# Tuning an antibody Fv against a VapC family toxin

An aspartate on one of the target's helices stands out at this site, because both chains of the starting antibody reach it, through a salt bridge, a hydrogen bond and packing. The target is a type II toxin-antitoxin system VapC family toxin from Mucilaginibacter.

Target sequence: MQFLIDTHVLIWYLDGSEKLPDRIRNIINDTDNDIIVSIVSLWEVVIKTSKHKRLSIDITFADVYNHIVDRDYLLLNVSLQHLNTLETLTLHHGDPFDRMLIAQALTEGLTIISADRQFDAYPANVSW

Starting Fv: VH: QVQLQQSGAELVKPGASVKLSCKASGYTFKHYRMNWVRQRPEQGLEWIGWINPSNGRTQYNEKFKGKATLTTDTSSSTAYMQLSRLTSEDSAVYFCARTPVLGSFDYWGQGTLVTVSA VL: DIVMTQSPATLSVTPGDRVSLSCRASQSVDDFLHWYQQKSHESPRLLIKYATRLLSGIPSRFSGSGSGSDFTLSINSVEPEDVGVYYCQNSFQQLYTFGAGTKLELK

In silico complex, binder last:
Amino acid sequence: MQFLIDTHVLIWYLDGSEKLPDRIRNIINDTDNDIIVSIVSLWEVVIKTSKHKRLSIDITFADVYNHIVDRDYLLLNVSLQHLNTLETLTLHHGDPFDRMLIAQALTEGLTIISADRQFDAYPANVSW
Amino acid sequence: QVQLQQSGAELVKPGASVKLSCKASGYTFKHYRMNWVRQRPEQGLEWIGWINPSNGRTQYNEKFKGKATLTTDTSSSTAYMQLSRLTSEDSAVYFCARTPVLGSFDYWGQGTLVTVSA
Amino acid sequence: DIVMTQSPATLSVTPGDRVSLSCRASQSVDDFLHWYQQKSHESPRLLIKYATRLLSGIPSRFSGSGSGSDFTLSINSVEPEDVGVYYCQNSFQQLYTFGAGTKLELK
């Protein structure tokens, strides 16, 4: 099954955080699942560096990228089709990273793994 | 090609300290954690700790806290381990090895022999 | 701390034998389990990462299986160059521990 994981989930996974439920950790670890990471999640990691916005005090961009490569996760770039889908989304919240992930998931037919209840407002499939 | 070149053998007296080095080449040094591993004569592998060169953070095996201190110099792509208050039980080969986070030790140095003798 | 238990401690074999080496973790480590080969007077060499993924350049006679707390390294048909010590190592939560090793030797 194909899963698009959001940025916080990826960071919690790498950090060993208790915020990541065992059920979700098992989905990520299951080799029968295709784990997909958006280039937008990498962008979010790169730009969120202030102490109030940073996603982790320990996990760096290089850690994230090298883990993606080491596990053979699929890296999803942004396409014009993703942008077309994004243009049609009703604005339910202002987080541009989340809205792009939703657009990509809808375009590609992917299930999103995210703890964010705001994703439930969109027609995308969300697992938590 | 990834290479980890370790400093040469050390012969030291009990109670002394020694600083071992591991020079990395063939990859971006600050992108990978650097680990140190001890192997005493006729014994298995013991993980000592890691250092993240990008931020200086470390984690140690509890057994080695107070014994080992890990540092890096990113300008020279070199990792260091200082071993303090040496005893004969510290006589071993010491390896450096890199890893991606949560990953495996994919490249190893050649090892440095430390002999502690009165 | 997670304890990695390897068995047997020593395995004496004849070339062509099929062998299995066991590694057991004291708690689940998911698939964060890696296998190394160390030949005499050499640094360890990574054979298998994440329990089952054979590294490029490693002979296909090597394979890994298991998840959670019970793992196996298999050699389908042992060759003389496979003599050495085999270690398992967990990377769970960035706390790395090795098993004591299994020595593979020729009869």

That aspartate is Asp70. Binder residues are marked HC (heavy chain) or LC (light chain), and unmarked residues are the target's. Numbering is sequential along each chain and follows no antibody scheme. All structures and binding effects here are computed, and none is an experimental result. Each design is built on and compared with the best so far, called the reference.

## Design 1: LC D30E

LC Asp30, in CDR-L1, hydrogen-bonds to Asn29. By the model's reckoning, the D30E variant binds more strongly than the starting Fv, and it becomes the reference. Glutamate keeps that bond and adds a salt bridge to Arg25, probably thanks to its extra methylene. Elsewhere, LC Arg53 loses its hydrogen bond to the Arg71 backbone.

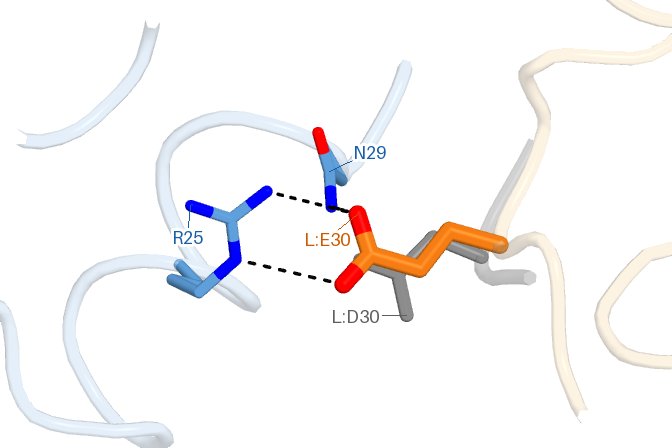
LC D30E beside Arg25 and Asn29, with the old side chain gray, the new one orange and target residues blue. Here and below, any dashes link polar atoms that lie close in one sampled model; a bond that most other predictions lack is treated as absent in the text.

## Design 2: HC L102E + LC Y50L

HC Leu102, in CDR-H3, rests against Leu14 and His67. LC Tyr50, in CDR-L2, hydrogen-bonds to Asp70 and lies against it and Arg71. In this prediction, the pair renders the binder far less sticky and is dropped. No reliable pose emerges, so new contacts are unknown. Placing a charge beside Leu14 and removing the tyrosine's hydrogen bond are both plausible causes.

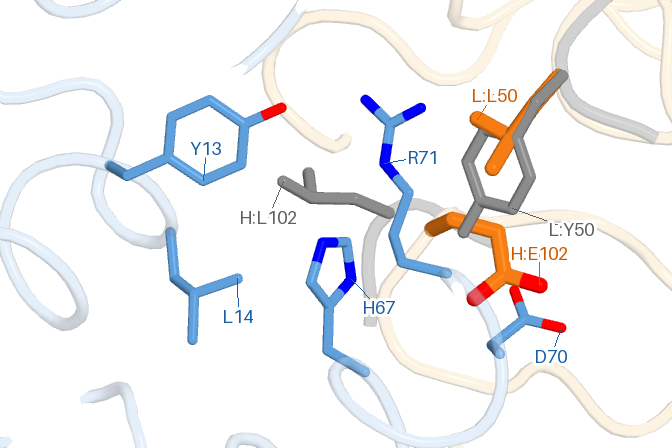
HC L102E + LC Y50L laid onto the earlier pose, near Leu14, His67, Asp70 and Arg71.

## Design 3: HC S54T + LC F32W

HC Ser54, in CDR-H2, grazes Thr60, while LC Phe32, in CDR-L1, packs against Tyr13. The pair is worth a look because it impairs predicted binding, so the reference stays. Threonine settles against Thr60 and tryptophan reaches both Tyr13 and His67. However, HC Arg57 stops packing against Asp58, and HC Val101 loses its backbone hydrogen bond to His67. The added bulk may shift neighboring loops.

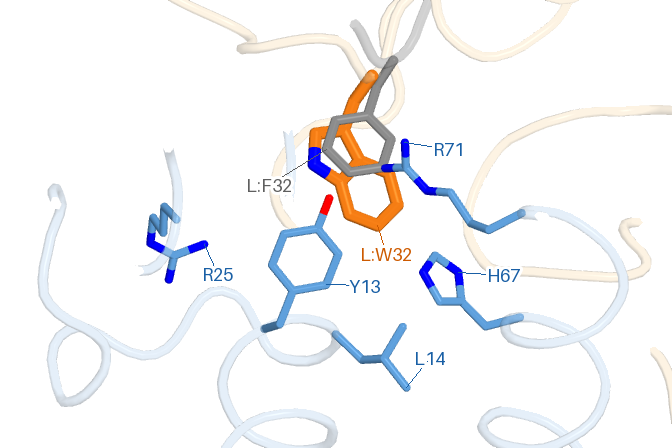
LC F32W with Tyr13, Leu14, Arg25, His67 and Arg71.

## Design 4: HC P100N + LC Y50W

HC Pro100, in CDR-H3, touches Asn66 and Asp70, and LC Tyr50 engages Asp70 and Arg71. The model suggests these substitutions leave the binder about equally potent, and they are not kept. Asparagine hydrogen-bonds to Asn66, while tryptophan preserves the tyrosine's contacts and adds His67. Backbone hydrogen bonds are gained and lost nearby, so the changes may cancel.

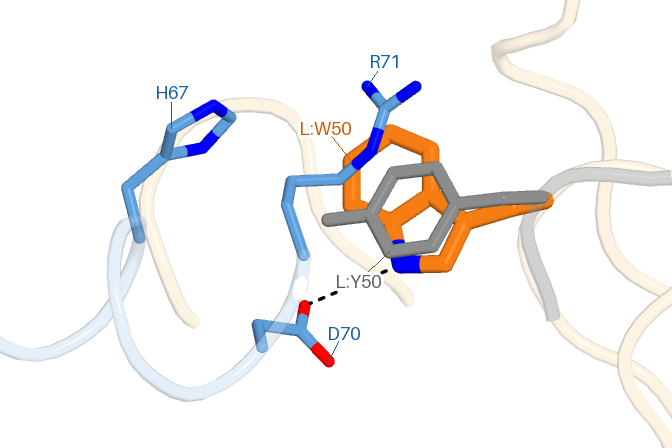
LC Y50W with His67, Asp70 and Arg71.

## Design 5: HC V101I + HC G103S

In CDR-H3, HC Val101 sits against Asp63 and bonds to His67 through its backbone, while HC Gly103 only brushes Asp70. Evaluated computationally, the pair helps binding and is carried forward. Serine hydrogen-bonds to Asp70, and isoleucine keeps the Asp63 contact, although the His67 bond and HC Pro100's packing against Asn66 disappear. Either the new hydroxyl or the larger hydrophobic side chain could supply the gain.

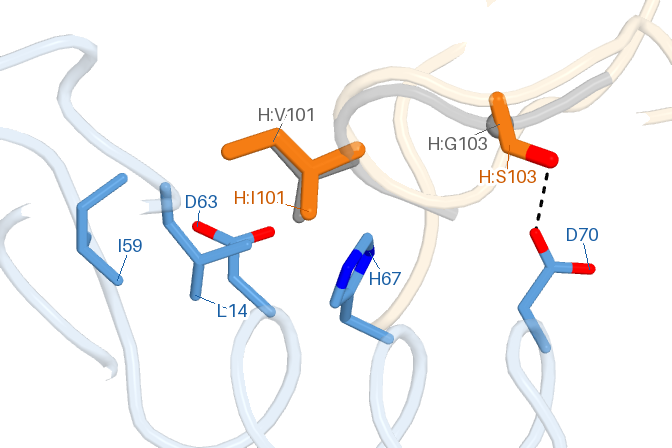
HC V101I + HC G103S with Leu14, Ile59, Asp63, His67 and Asp70.

## Design 6: LC F32I + LC Y50Q

LC Phe32 covers Tyr13, and LC Tyr50 lies across Asp70 and Arg71. Replacing both is predicted to strongly disfavor complex formation, so the reference stands. Glutamine still bonds to Asp70 and touches Arg71, but isoleucine merely skims Tyr13, Asn29 and Arg71. Lost aromatic packing probably outweighs a new contact between HC Ile101 and Leu14.

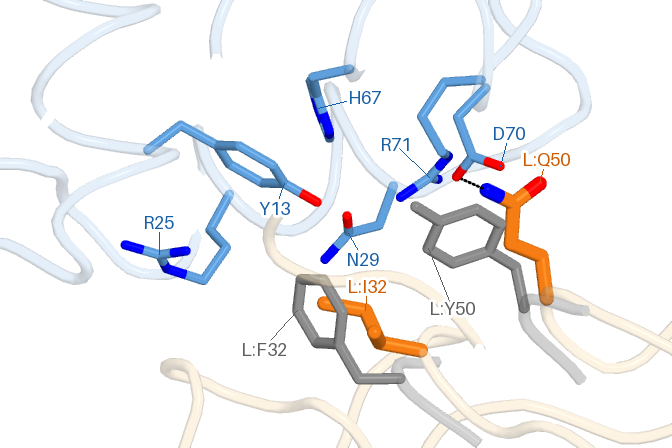
LC F32I + LC Y50Q with Tyr13, Asn29, Asp70 and Arg71.

## Design 7: LC R53K + LC Q93R

LC Arg53, in CDR-L2, forms a salt bridge with Asp72, whereas LC Gln93, in CDR-L3, has no lasting target contact. The model rates this variant a stronger binder, making it the reference. Lysine trades Asp72 for a hydrogen bond to the Arg71 backbone, the new arginine bonds to the Gly16 backbone, and HC Ile101 reaches Leu14. The wider footprint may explain the gain, but neither substitution is tested alone.

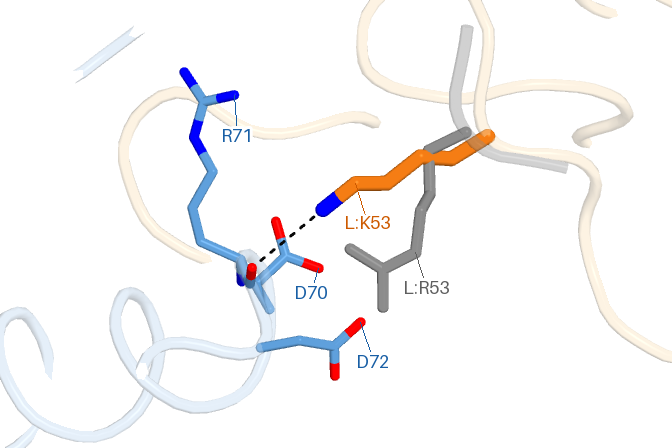
LC R53K with Asp70, Arg71 and Asp72.

## Design 8: LC D31V + LC Y50D

LC Asp31, in CDR-L1, forms a salt bridge with Arg71, and LC Tyr50 bonds to Asp70. As modelled, the pair makes the binder less sticky and is discarded. Valine touches Asn29, while LC Asp50 takes over the Arg71 bridge but sits close to Asp70. Repulsion between those carboxylates probably contributes.

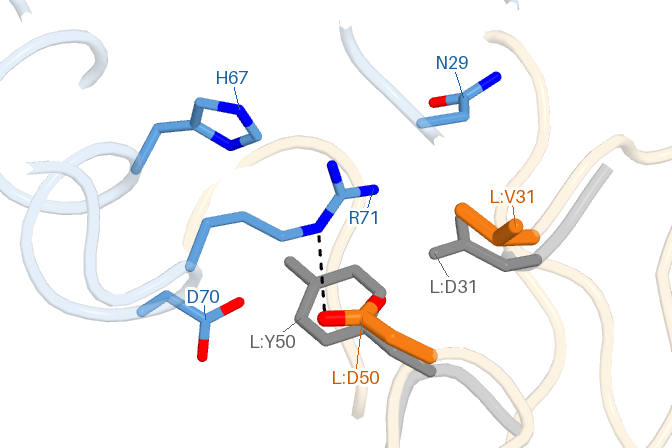
LC D31V + LC Y50D with Asn29, His67, Asp70 and Arg71.

## Design 9: HC R33V

HC Arg33, in CDR-H1, forms salt bridges with Asp58 and Asp63 and bonds to the Asp58 backbone. R33V deserves attention because it severely impairs predicted binding, so arginine stays. Valine makes no steady target contact, which presumably leaves this acidic patch short of a positive partner.

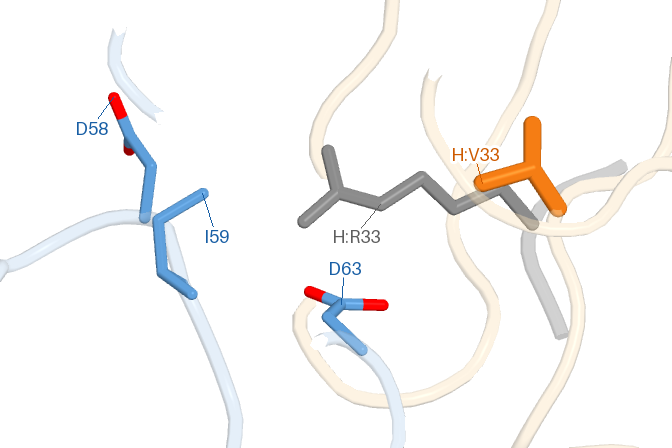
HC R33V with Asp58, Ile59 and Asp63.

## Design 10: HC S103R

HC Ser103 hydrogen-bonds to Asp70. S103R is expected to make the binder far less potent and is not kept. The model cannot place this variant with confidence, so contacts offer no explanation. Since glycine and serine both fit, arginine may simply be too large, despite its complementary charge.

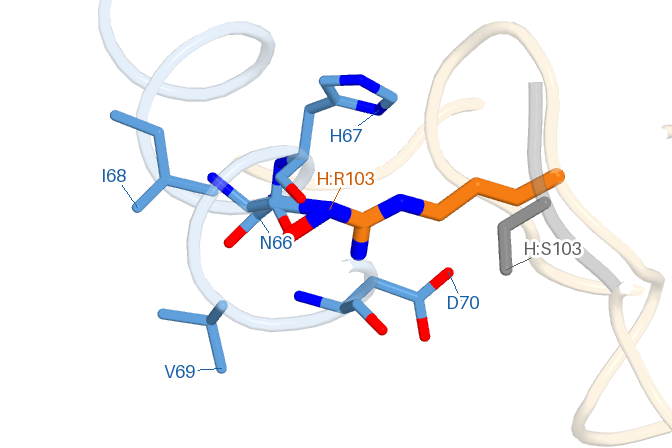
HC S103R with Asn66, His67 and Asp70.

## Design 11: HC Y32W + HC I101S

HC Tyr32, in CDR-H1, leans on Asn66, and HC Ile101 on Leu14 and Asp63. On evaluation, the pair hurts predicted binding badly and is dropped. Tryptophan retains Asn66, but serine leaves both of the isoleucine's partners for His67. Asp58 also loses its bridge to HC Arg33 and its packing with HC Arg57. Lost hydrophobic bulk is a reasonable suspect, though tryptophan may share the blame.

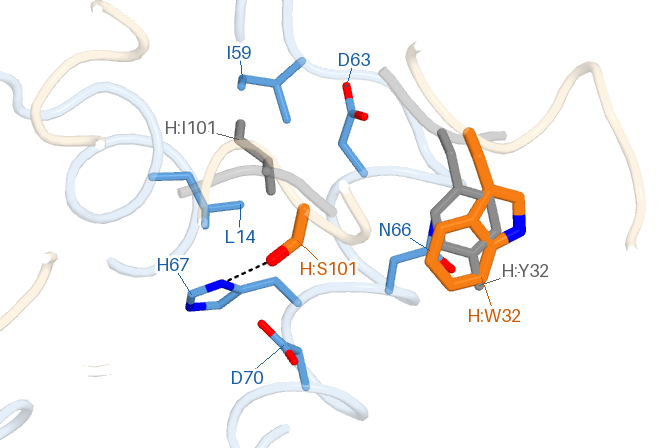
HC Y32W + HC I101S with Leu14, Asp63, Asn66 and His67.

## Design 12: HC R33S + HC R57S

HC Arg33 pairs with Asp58 and Asp63, and HC Arg57, in CDR-H2, also pairs with Asp58. The two serines likely disfavor complex formation, according to the model, and the reference holds. HC Ser33 has no stable contact and HC Ser57 hardly reaches Asp58, again pointing to lost charge pairing. The contacts don't explain why this costs less than HC R33V alone.

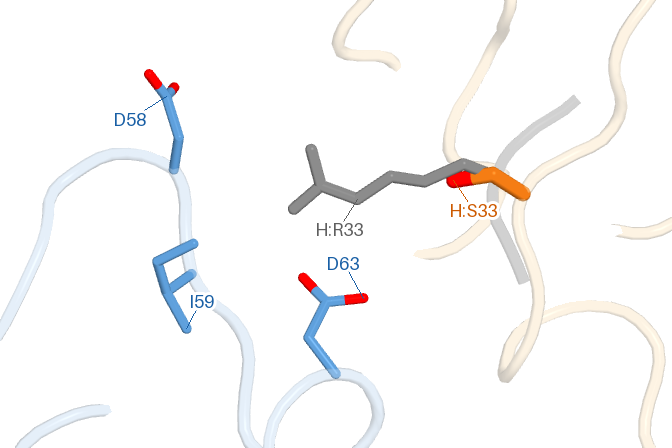
HC R33S with Asp58, Ile59 and Asp63.

## Design 13: HC Y32L

HC Tyr32 packs against Asn66. By the model's estimate, the Y32L variant binds about as well as the reference, which is retained. Leucine makes the same contact, suggesting that a ring is unnecessary here. HC Arg33 loses its Asp58 salt bridge without evident cost.

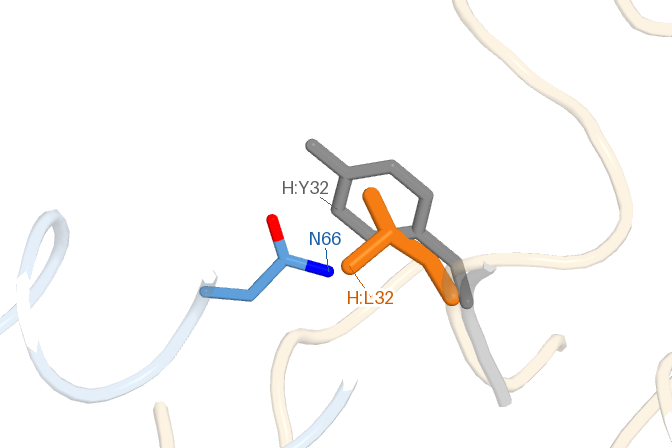
HC Y32L with Asn66.

## Design 14: LC D31S

LC Asp31 pairs with Arg71. In the calculation, D31S leaves the binder less sticky, so aspartate stays. Serine only grazes Asn29 and Arg71, making the missing salt bridge the likely cause.

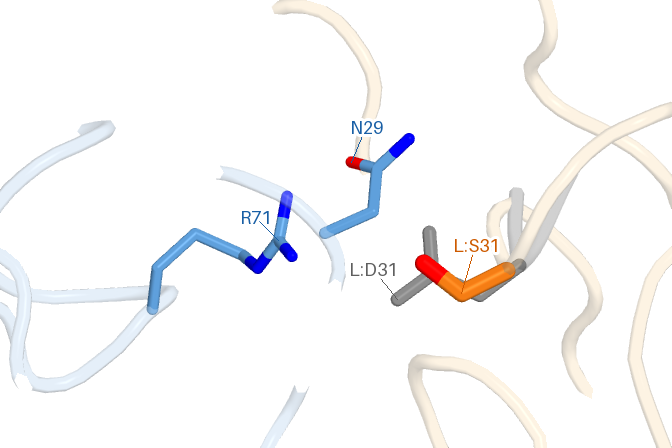
LC D31S with Asn29 and Arg71.

## Design 15: HC S54K

HC Ser54 lightly touches Thr60. S54K is instructive because it hardly moves predicted binding, and it is not adopted. Lysine packs against Thr60, but that extra contact apparently adds little.

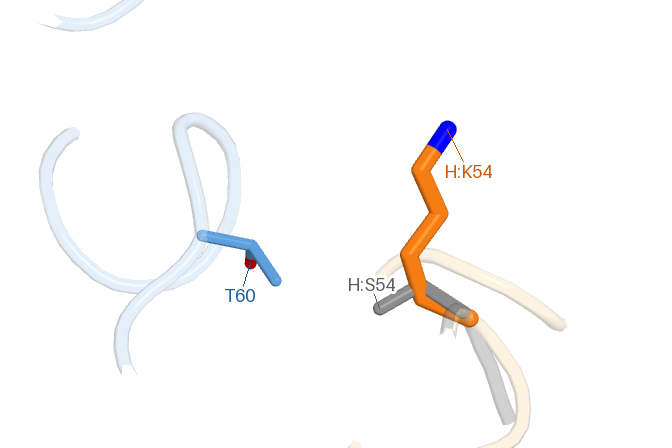
HC S54K with Thr60.

## Design 16: LC D31E

This substitution lengthens LC Asp31, the salt-bridge partner of Arg71. The model suggests that D31E makes the binder less potent, and the reference is unchanged. Glutamate keeps the charge but loses the bridge, resting against Asn29 instead. The position seems to need aspartate's length as well as its charge.

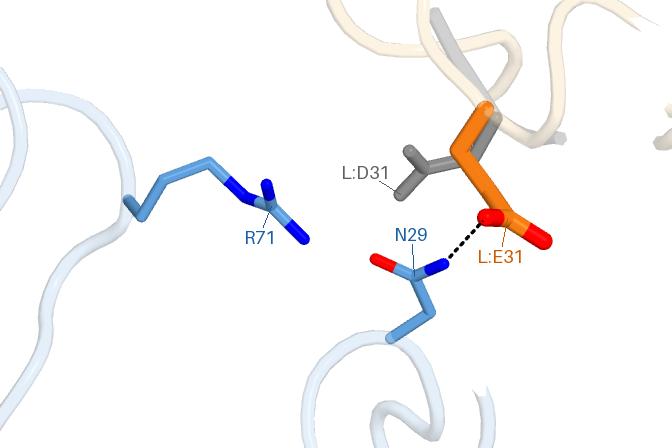
LC D31E with Asn29 and Arg71.

## The overall best design

Design 7 comes out best, carrying HC V101I + HC G103S + LC D30E + LC R53K + LC Q93R. It is predicted to bind far better than the starting Fv, with moderate confidence in the modelled interface.

Final Fv: VH: QVQLQQSGAELVKPGASVKLSCKASGYTFKHYRMNWVRQRPEQGLEWIGWINPSNGRTQYNEKFKGKATLTTDTSSSTAYMQLSRLTSEDSAVYFCARTPILSSFDYWGQGTLVTVSA VL: DIVMTQSPATLSVTPGDRVSLSCRASQSVEDFLHWYQQKSHESPRLLIKYATKLLSGIPSRFSGSGSGSDFTLSINSVEPEDVGVYYCQNSFRQLYTFGAGTKLELK

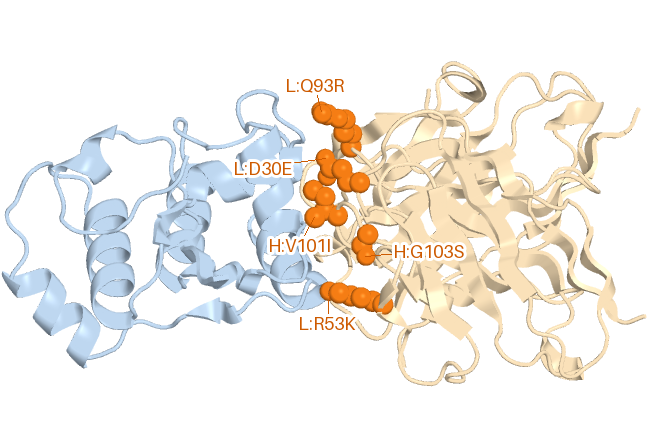
The whole final complex, with the target pale blue, the binder pale orange and side chains that differ from the start as orange spheres.

## What this target wants

The predictions favor opposite charges at the proper reach. That means arginine at HC 33 for Asp58 and Asp63, probably supported by HC Arg57, along with glutamate at LC 30 for Arg25 and the shorter aspartate at LC 31 for Arg71.

Around Asp70, they favor a small residue such as serine at HC 103 and an aromatic hydrogen-bond donor at LC 50. Tyr13 and Leu14 appear to want hydrophobic partners, supplied by LC Phe32, HC Ile101 and HC Leu102. LC Lys53 and LC Arg93, which bond to the target's backbone, are favored together. Most of these assignments rest on paired substitutions and are less certain.

HC 32 tolerates leucine and HC 54 tolerates lysine, without predicted gain. The predictions argue against removing HC Arg33, changing LC Asp31, crowding HC 103, placing an acid beside Asp70, making HC 101 or HC 102 polar, or stripping the rings from LC 32 and LC 50.